# A minibinder on the sheet and loops of a DUF2262 protein

The starting design was a 63-residue minibinder that laid its β-sheet against the target, a DUF2262 domain-containing protein from Planctomycetia.

Target sequence: MGGSKVNTKFDGIHWDEHFQTFVADRNFNGQTVGFTFDTNQIRSDELLASLTPTANRIWMTHNSWFKKFRDFVAADRLSQFRTLLSQEDPPQTITAKQIRDSLICPYMITIRPLDDSDTVRIDFNGGGHDWGGSDTRLSDYHVEASATIEDGFDDATIYTY

Starting binder: MDNEIEDEGITWRAWQSEEGDYRVFIEDPDGKKYLARVKAEEAGDMTPAEVIRQVIRAYKAGA

The binder's second strand met a target strand through a backbone hydrogen bond between binder Q16 and target T160. Binder R23 and R37 reached the target's acidic E144, with R37 also engaging D123. Binder I26, Y34 and Y59 gathered around F19 in a target loop.

Every structure and binding outcome here is a computed prediction, with no measured affinity behind it. Each variant carried one swap in the binder and was compared with the parent, the best design up to that point.

## The face of the sheet

The first variant, K33->Q, changed a fourth-strand lysine that lay against target Y107 and W131. It ranked level with the parent, which was kept. Glutamine only grazed target T32, Y107 and M108, while binder K32 gained a salt bridge to target D16. The lysine's packing appeared dispensable.

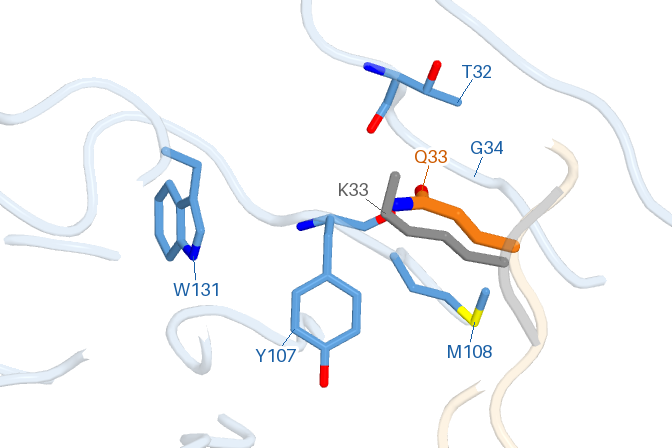
K33->Q near target T32, Y107, M108 and W131, with the old side chain in gray, the new one in orange and target residues in blue. Throughout, dashed lines are the polar contacts of just the one model drawn; the description keeps to bonds found in a majority of the models.

R23->Y replaced a third-strand arginine that formed a salt bridge with target E144 and both packed and hydrogen-bonded against target Y159. This variant was predicted to bind far worse. No reliable bound arrangement emerged, so there were no new contacts to interpret. A rigid ring may have fitted poorly where a flexible chain had been.

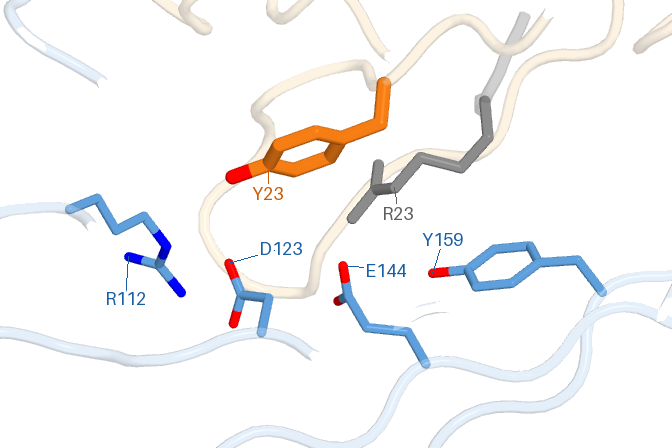
R23->Y with target R112, D123, E144 and Y159.

On the fourth strand, L35->M altered a leucine resting on target M108 and N125. The swap was predicted to be tolerated, without an advantage. Methionine rested on the same residues, as might be expected of another nonpolar side chain of similar size.

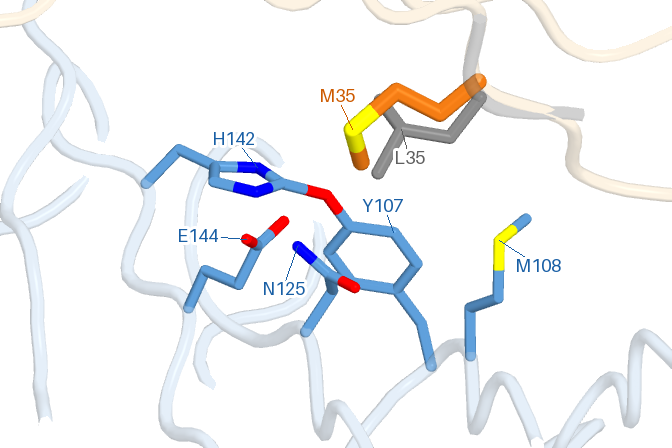
L35->M among target Y107, M108, N125, H142 and E144.

R23->E reversed the charge of the arginine that reached target E144 and Y159. Predicted binding was about the same. Glutamate sat near the like charge of E144, but kept the packing on Y159 and hydrogen-bonded to target N125, H142 and Y159. Elsewhere, binder K32 paired with target D25 and binder L35 left target M108. The new bonds may have offset the lost salt bridge, which suggested that tyrosine's trouble had been more than missing charge.

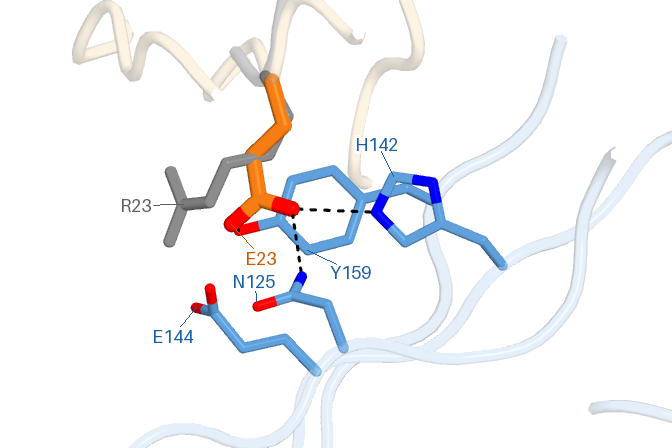
R23->E with target N125, H142, E144 and Y159.

## The binder's loop and helix

E18->M changed a loop glutamate that only brushed target Q80. The variant ranked alongside the parent. Methionine was just as remote from Q80, probably too peripheral to matter, although binder L35 again lost its packing on target M108.

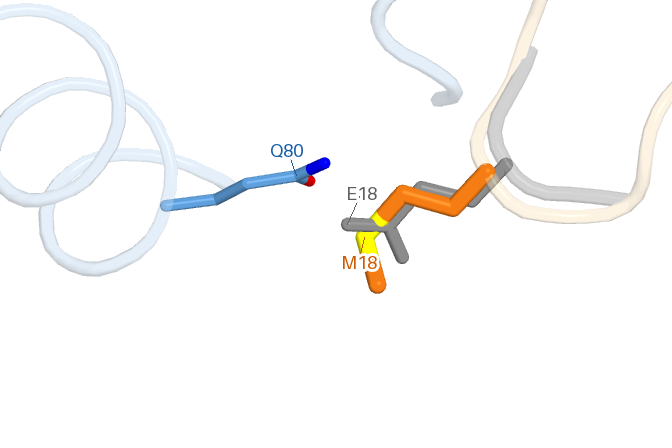
E18->M near target Q80.

In the helix, Y59->F removed the hydroxyl from a tyrosine that packed on target H18 and F19 and shared a backbone hydrogen bond with H18. This was predicted to be tolerated, and the parent stayed. Phenylalanine kept only the packing on F19, implying that the H18 contacts contributed little.

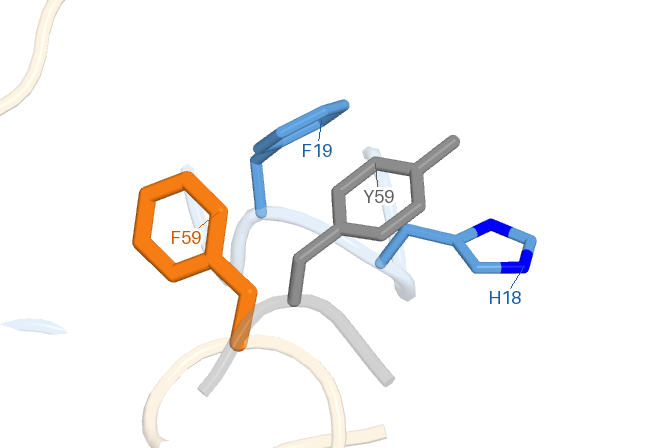
Y59->F beside target H18 and F19.

## The central strands and their neighbors

W15->Y exchanged the second-strand tryptophan that lay across target H142, Y159, T160 and Y161. The variant was predicted to bind better and became the parent. Tyrosine covered the same residues, and binder K32 gained a salt bridge to target D25. That bridge had also appeared with R23->E without a net benefit, so the contacts did not clearly explain the gain. The smaller ring may simply have seated more comfortably.

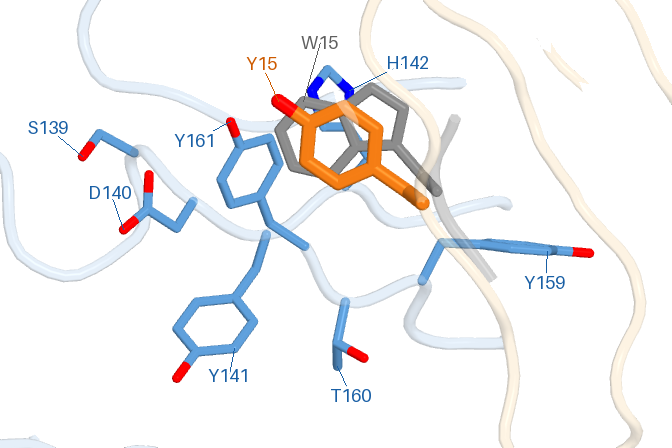
W15->Y against target D140, Y141, H142, Y159, T160 and Y161.

F25->E put an acid in place of a third-strand phenylalanine, which in the new parent packed on target Y107 and H142. Ranking higher, this variant became the parent for the swaps that followed. Glutamate hydrogen-bonded to the backbone of target H129. Binder Y15 also bonded to that backbone and packed on target G128, while binder R13 settled against H129. A carboxylate is a good partner for an exposed backbone NH, and the gain plausibly came from several binder residues engaging this target loop together.

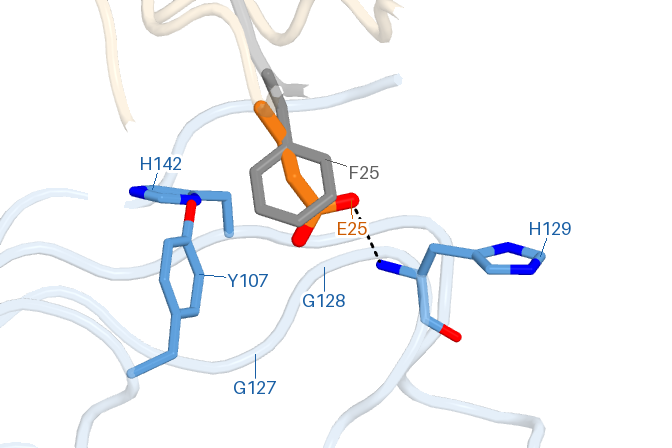
F25->E with target Y107, G127, G128, H129 and H142.

L35->N introduced a polar amide where leucine had rested on target M108 and N125. It was predicted to be damaging and was dropped. Asparagine hydrogen-bonded to target Y107 in place of that packing. Binder K33 gained a bond to the backbone of target G127, but binder R37 lost its bonds to target T110 and N125 and came near the positive target R112. The shorter, polar side chain seemed to unsettle its neighbor.

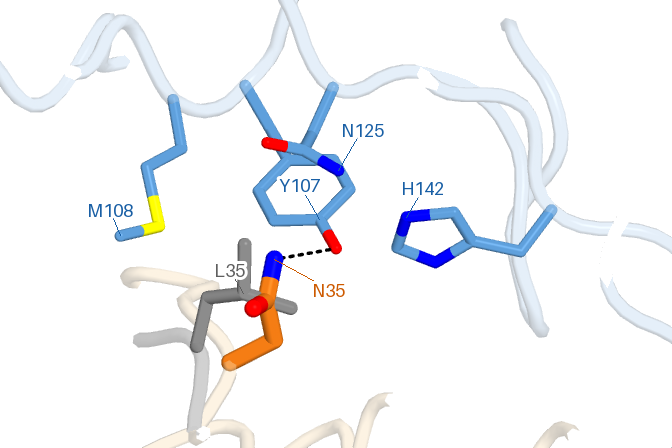
L35->N among target Y107, M108, N125 and H142.

## The rim

E27->V replaced a third-strand glutamate that grazed target H129. The ranking hardly moved. Valine made no lasting contact with the target, so there had probably been little to lose.

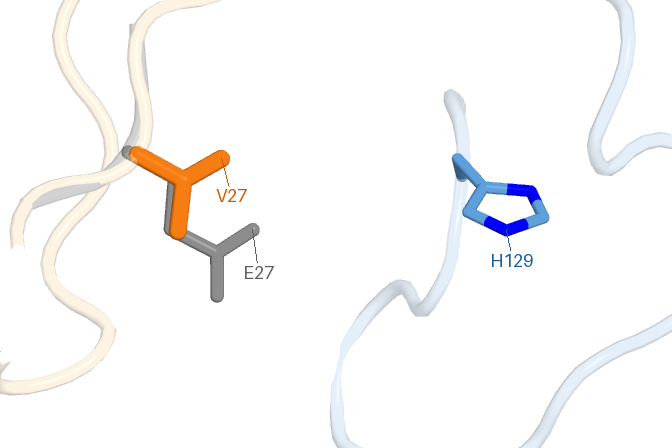
E27->V near target H129.

At the binder's C-terminus, A63->G trimmed an alanine that lightly touched target E17 and H18. Binding was predicted to be essentially unchanged. Glycine made a backbone hydrogen bond to H18, but such a bond at a presumably mobile chain end may be worth little.

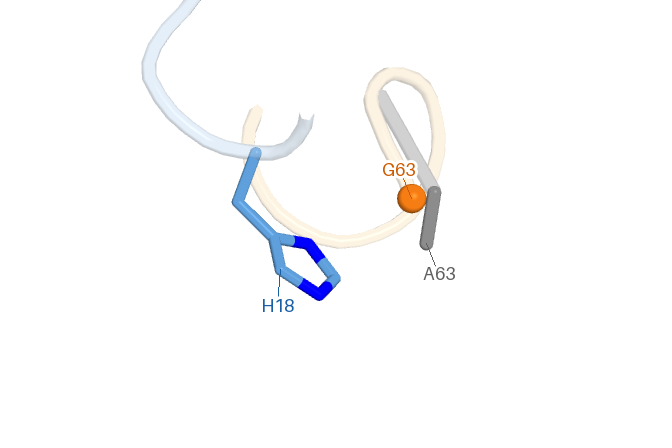
A63->G beside target H18.

## Across the sheet

R23->Y was tried again, now in the parent carrying Y15 and E25, where the arginine packed on target H142 and Y159 and bonded to Y159 and E144. It ranked far lower. This time a bound arrangement emerged, with tyrosine packing on all of these residues and hydrogen-bonding to E144. Binder K33 gained a salt bridge to target D130, but binder E25 lost its bond to target H129, and binder R37 its bond to target T110. The ring apparently found room only by disturbing contacts across the sheet.

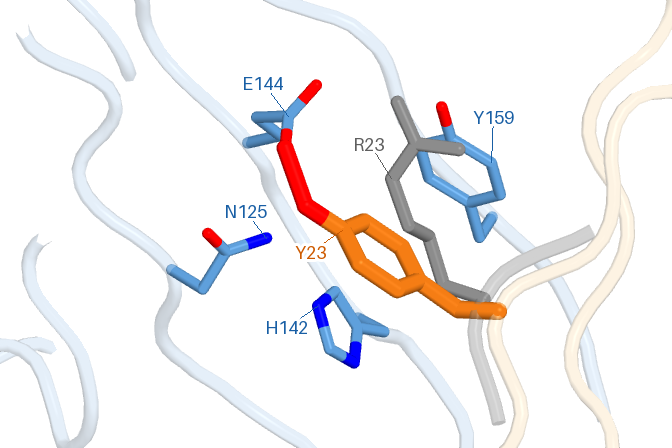
R23->Y with target N125, H142, E144 and Y159.

L35->D placed a negative charge at the leucine that packed on target M108 and N125. The swap was predicted to be severely damaging. Like asparagine, aspartate bonded to target Y107 and gave up the packing. Binder R23, E25 and R37 lost hydrogen bonds to target Y159, H129 and T110, respectively. Since methionine had been tolerated and asparagine was less harmful, the site probably favored nonpolar bulk and exacted an extra cost for sheltering a charge from water.

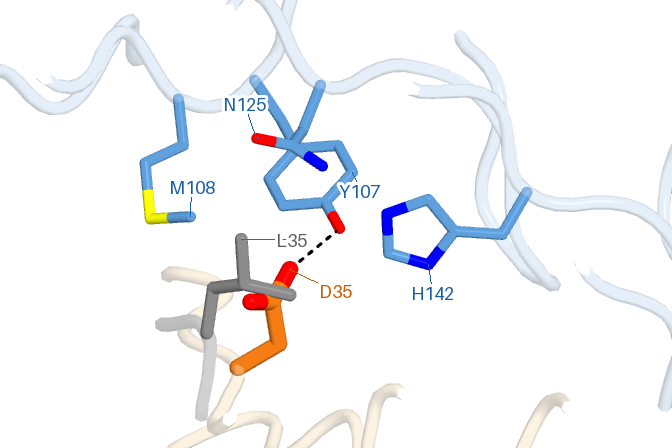
L35->D among target Y107, M108, N125 and H142.

Y15->I replaced the tyrosine that spanned target G128, D140 to H142 and Y159 to Y161 and bonded to the H129 backbone. Much worse binding was predicted. Isoleucine kept H142 and Y159 to Y161 but did not reach the rest, and binder E4 and R13 lost contacts with target Y161 and H129, respectively. New polar contacts from binder E25, K33 and Y34 did not make up for this. Tryptophan had touched the same residues as isoleucine, so a flat aromatic surface may have mattered as well as reach.

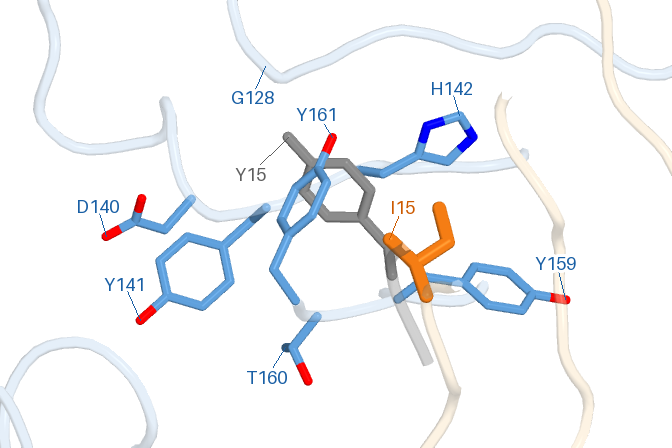
Y15->I with target G128, D140, Y141, H142, Y159, T160 and Y161.

## The flanking loops

E18->R reversed the charge of the loop glutamate that skimmed target Q80. It ranked about even with the parent. Arginine also stayed marginal, consistent with a position indifferent to side-chain chemistry. Binder K33 gained a salt bridge to target D130 while binder E25 lost its bond to target H129, so that bond alone did not appear decisive.

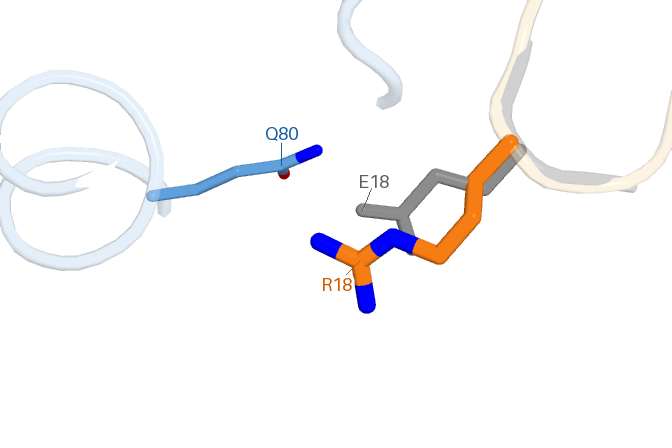
E18->R near target Q80.

G62->Y added a ring at the end of the helix, where glycine had scarcely touched target E17 and H18. The swap was predicted to be tolerated but was not carried forward. Tyrosine packed on target H18 and Q20, yet extra contact on this exposed edge seemed to add little.

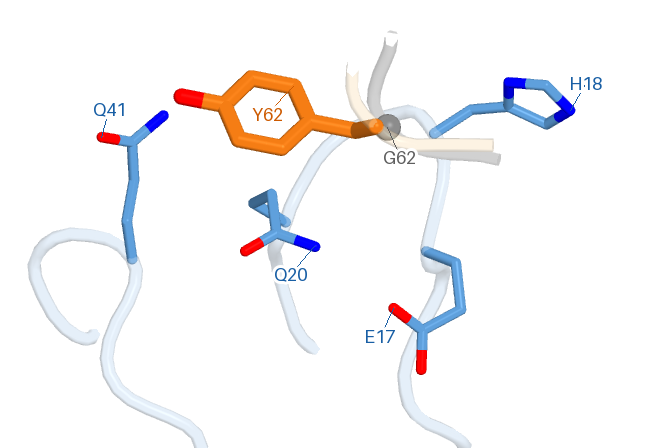
G62->Y near target E17, H18, Q20 and Q41.

Y34->V shortened a fourth-strand residue that packed on target F19. The variant was predicted to bind worse. Valine still touched F19 and binder L35 gained packing on target H142, while binder E25 lost its bond to target H129. Because that bond had also vanished harmlessly with E18->R, reduced cover of the F19 ring was a likelier cause, though the contacts left this open.

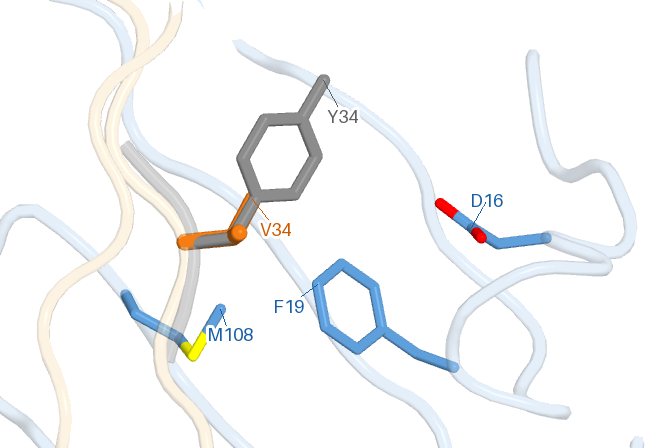
Y34->V with target D16, F19 and M108.

## What this target wants from a binder

The best design carried W15->Y + F25->E. It ranked far higher than the start, and its interface was predicted with confidence.

Final binder: MDNEIEDEGITWRAYQSEEGDYRVEIEDPDGKKYLARVKAEEAGDMTPAEVIRQVIRAYKAGA

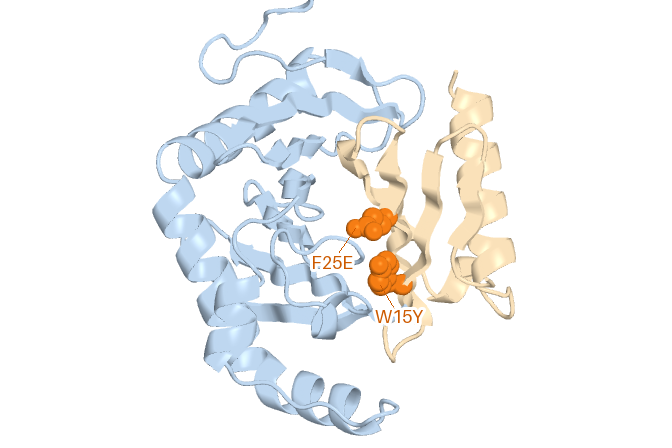
The whole final complex, with the target in pale blue, the binder in pale orange and the side chains that differ from the start as orange spheres.

The predictions favored tyrosine at binder position 15, lying across target H142 and Y159 to Y161, and glutamate at 25, helping it engage the target's H129 loop. They favored a flexible polar side chain at 23, either arginine or glutamate, nonpolar leucine or methionine at 35, and tyrosine over valine at 34 against target F19. Binder Q16 and R37 retained their backbone bond and salt bridges in the final model, but neither was varied.

Binder positions 18, 27, 33, 59, 62 and 63 accepted the swaps tried with no predicted gain. The choices to avoid, by these predictions, were tyrosine at 23, short polar or acidic side chains at 35, and smaller branched ones in place of the rings at 15 and 34.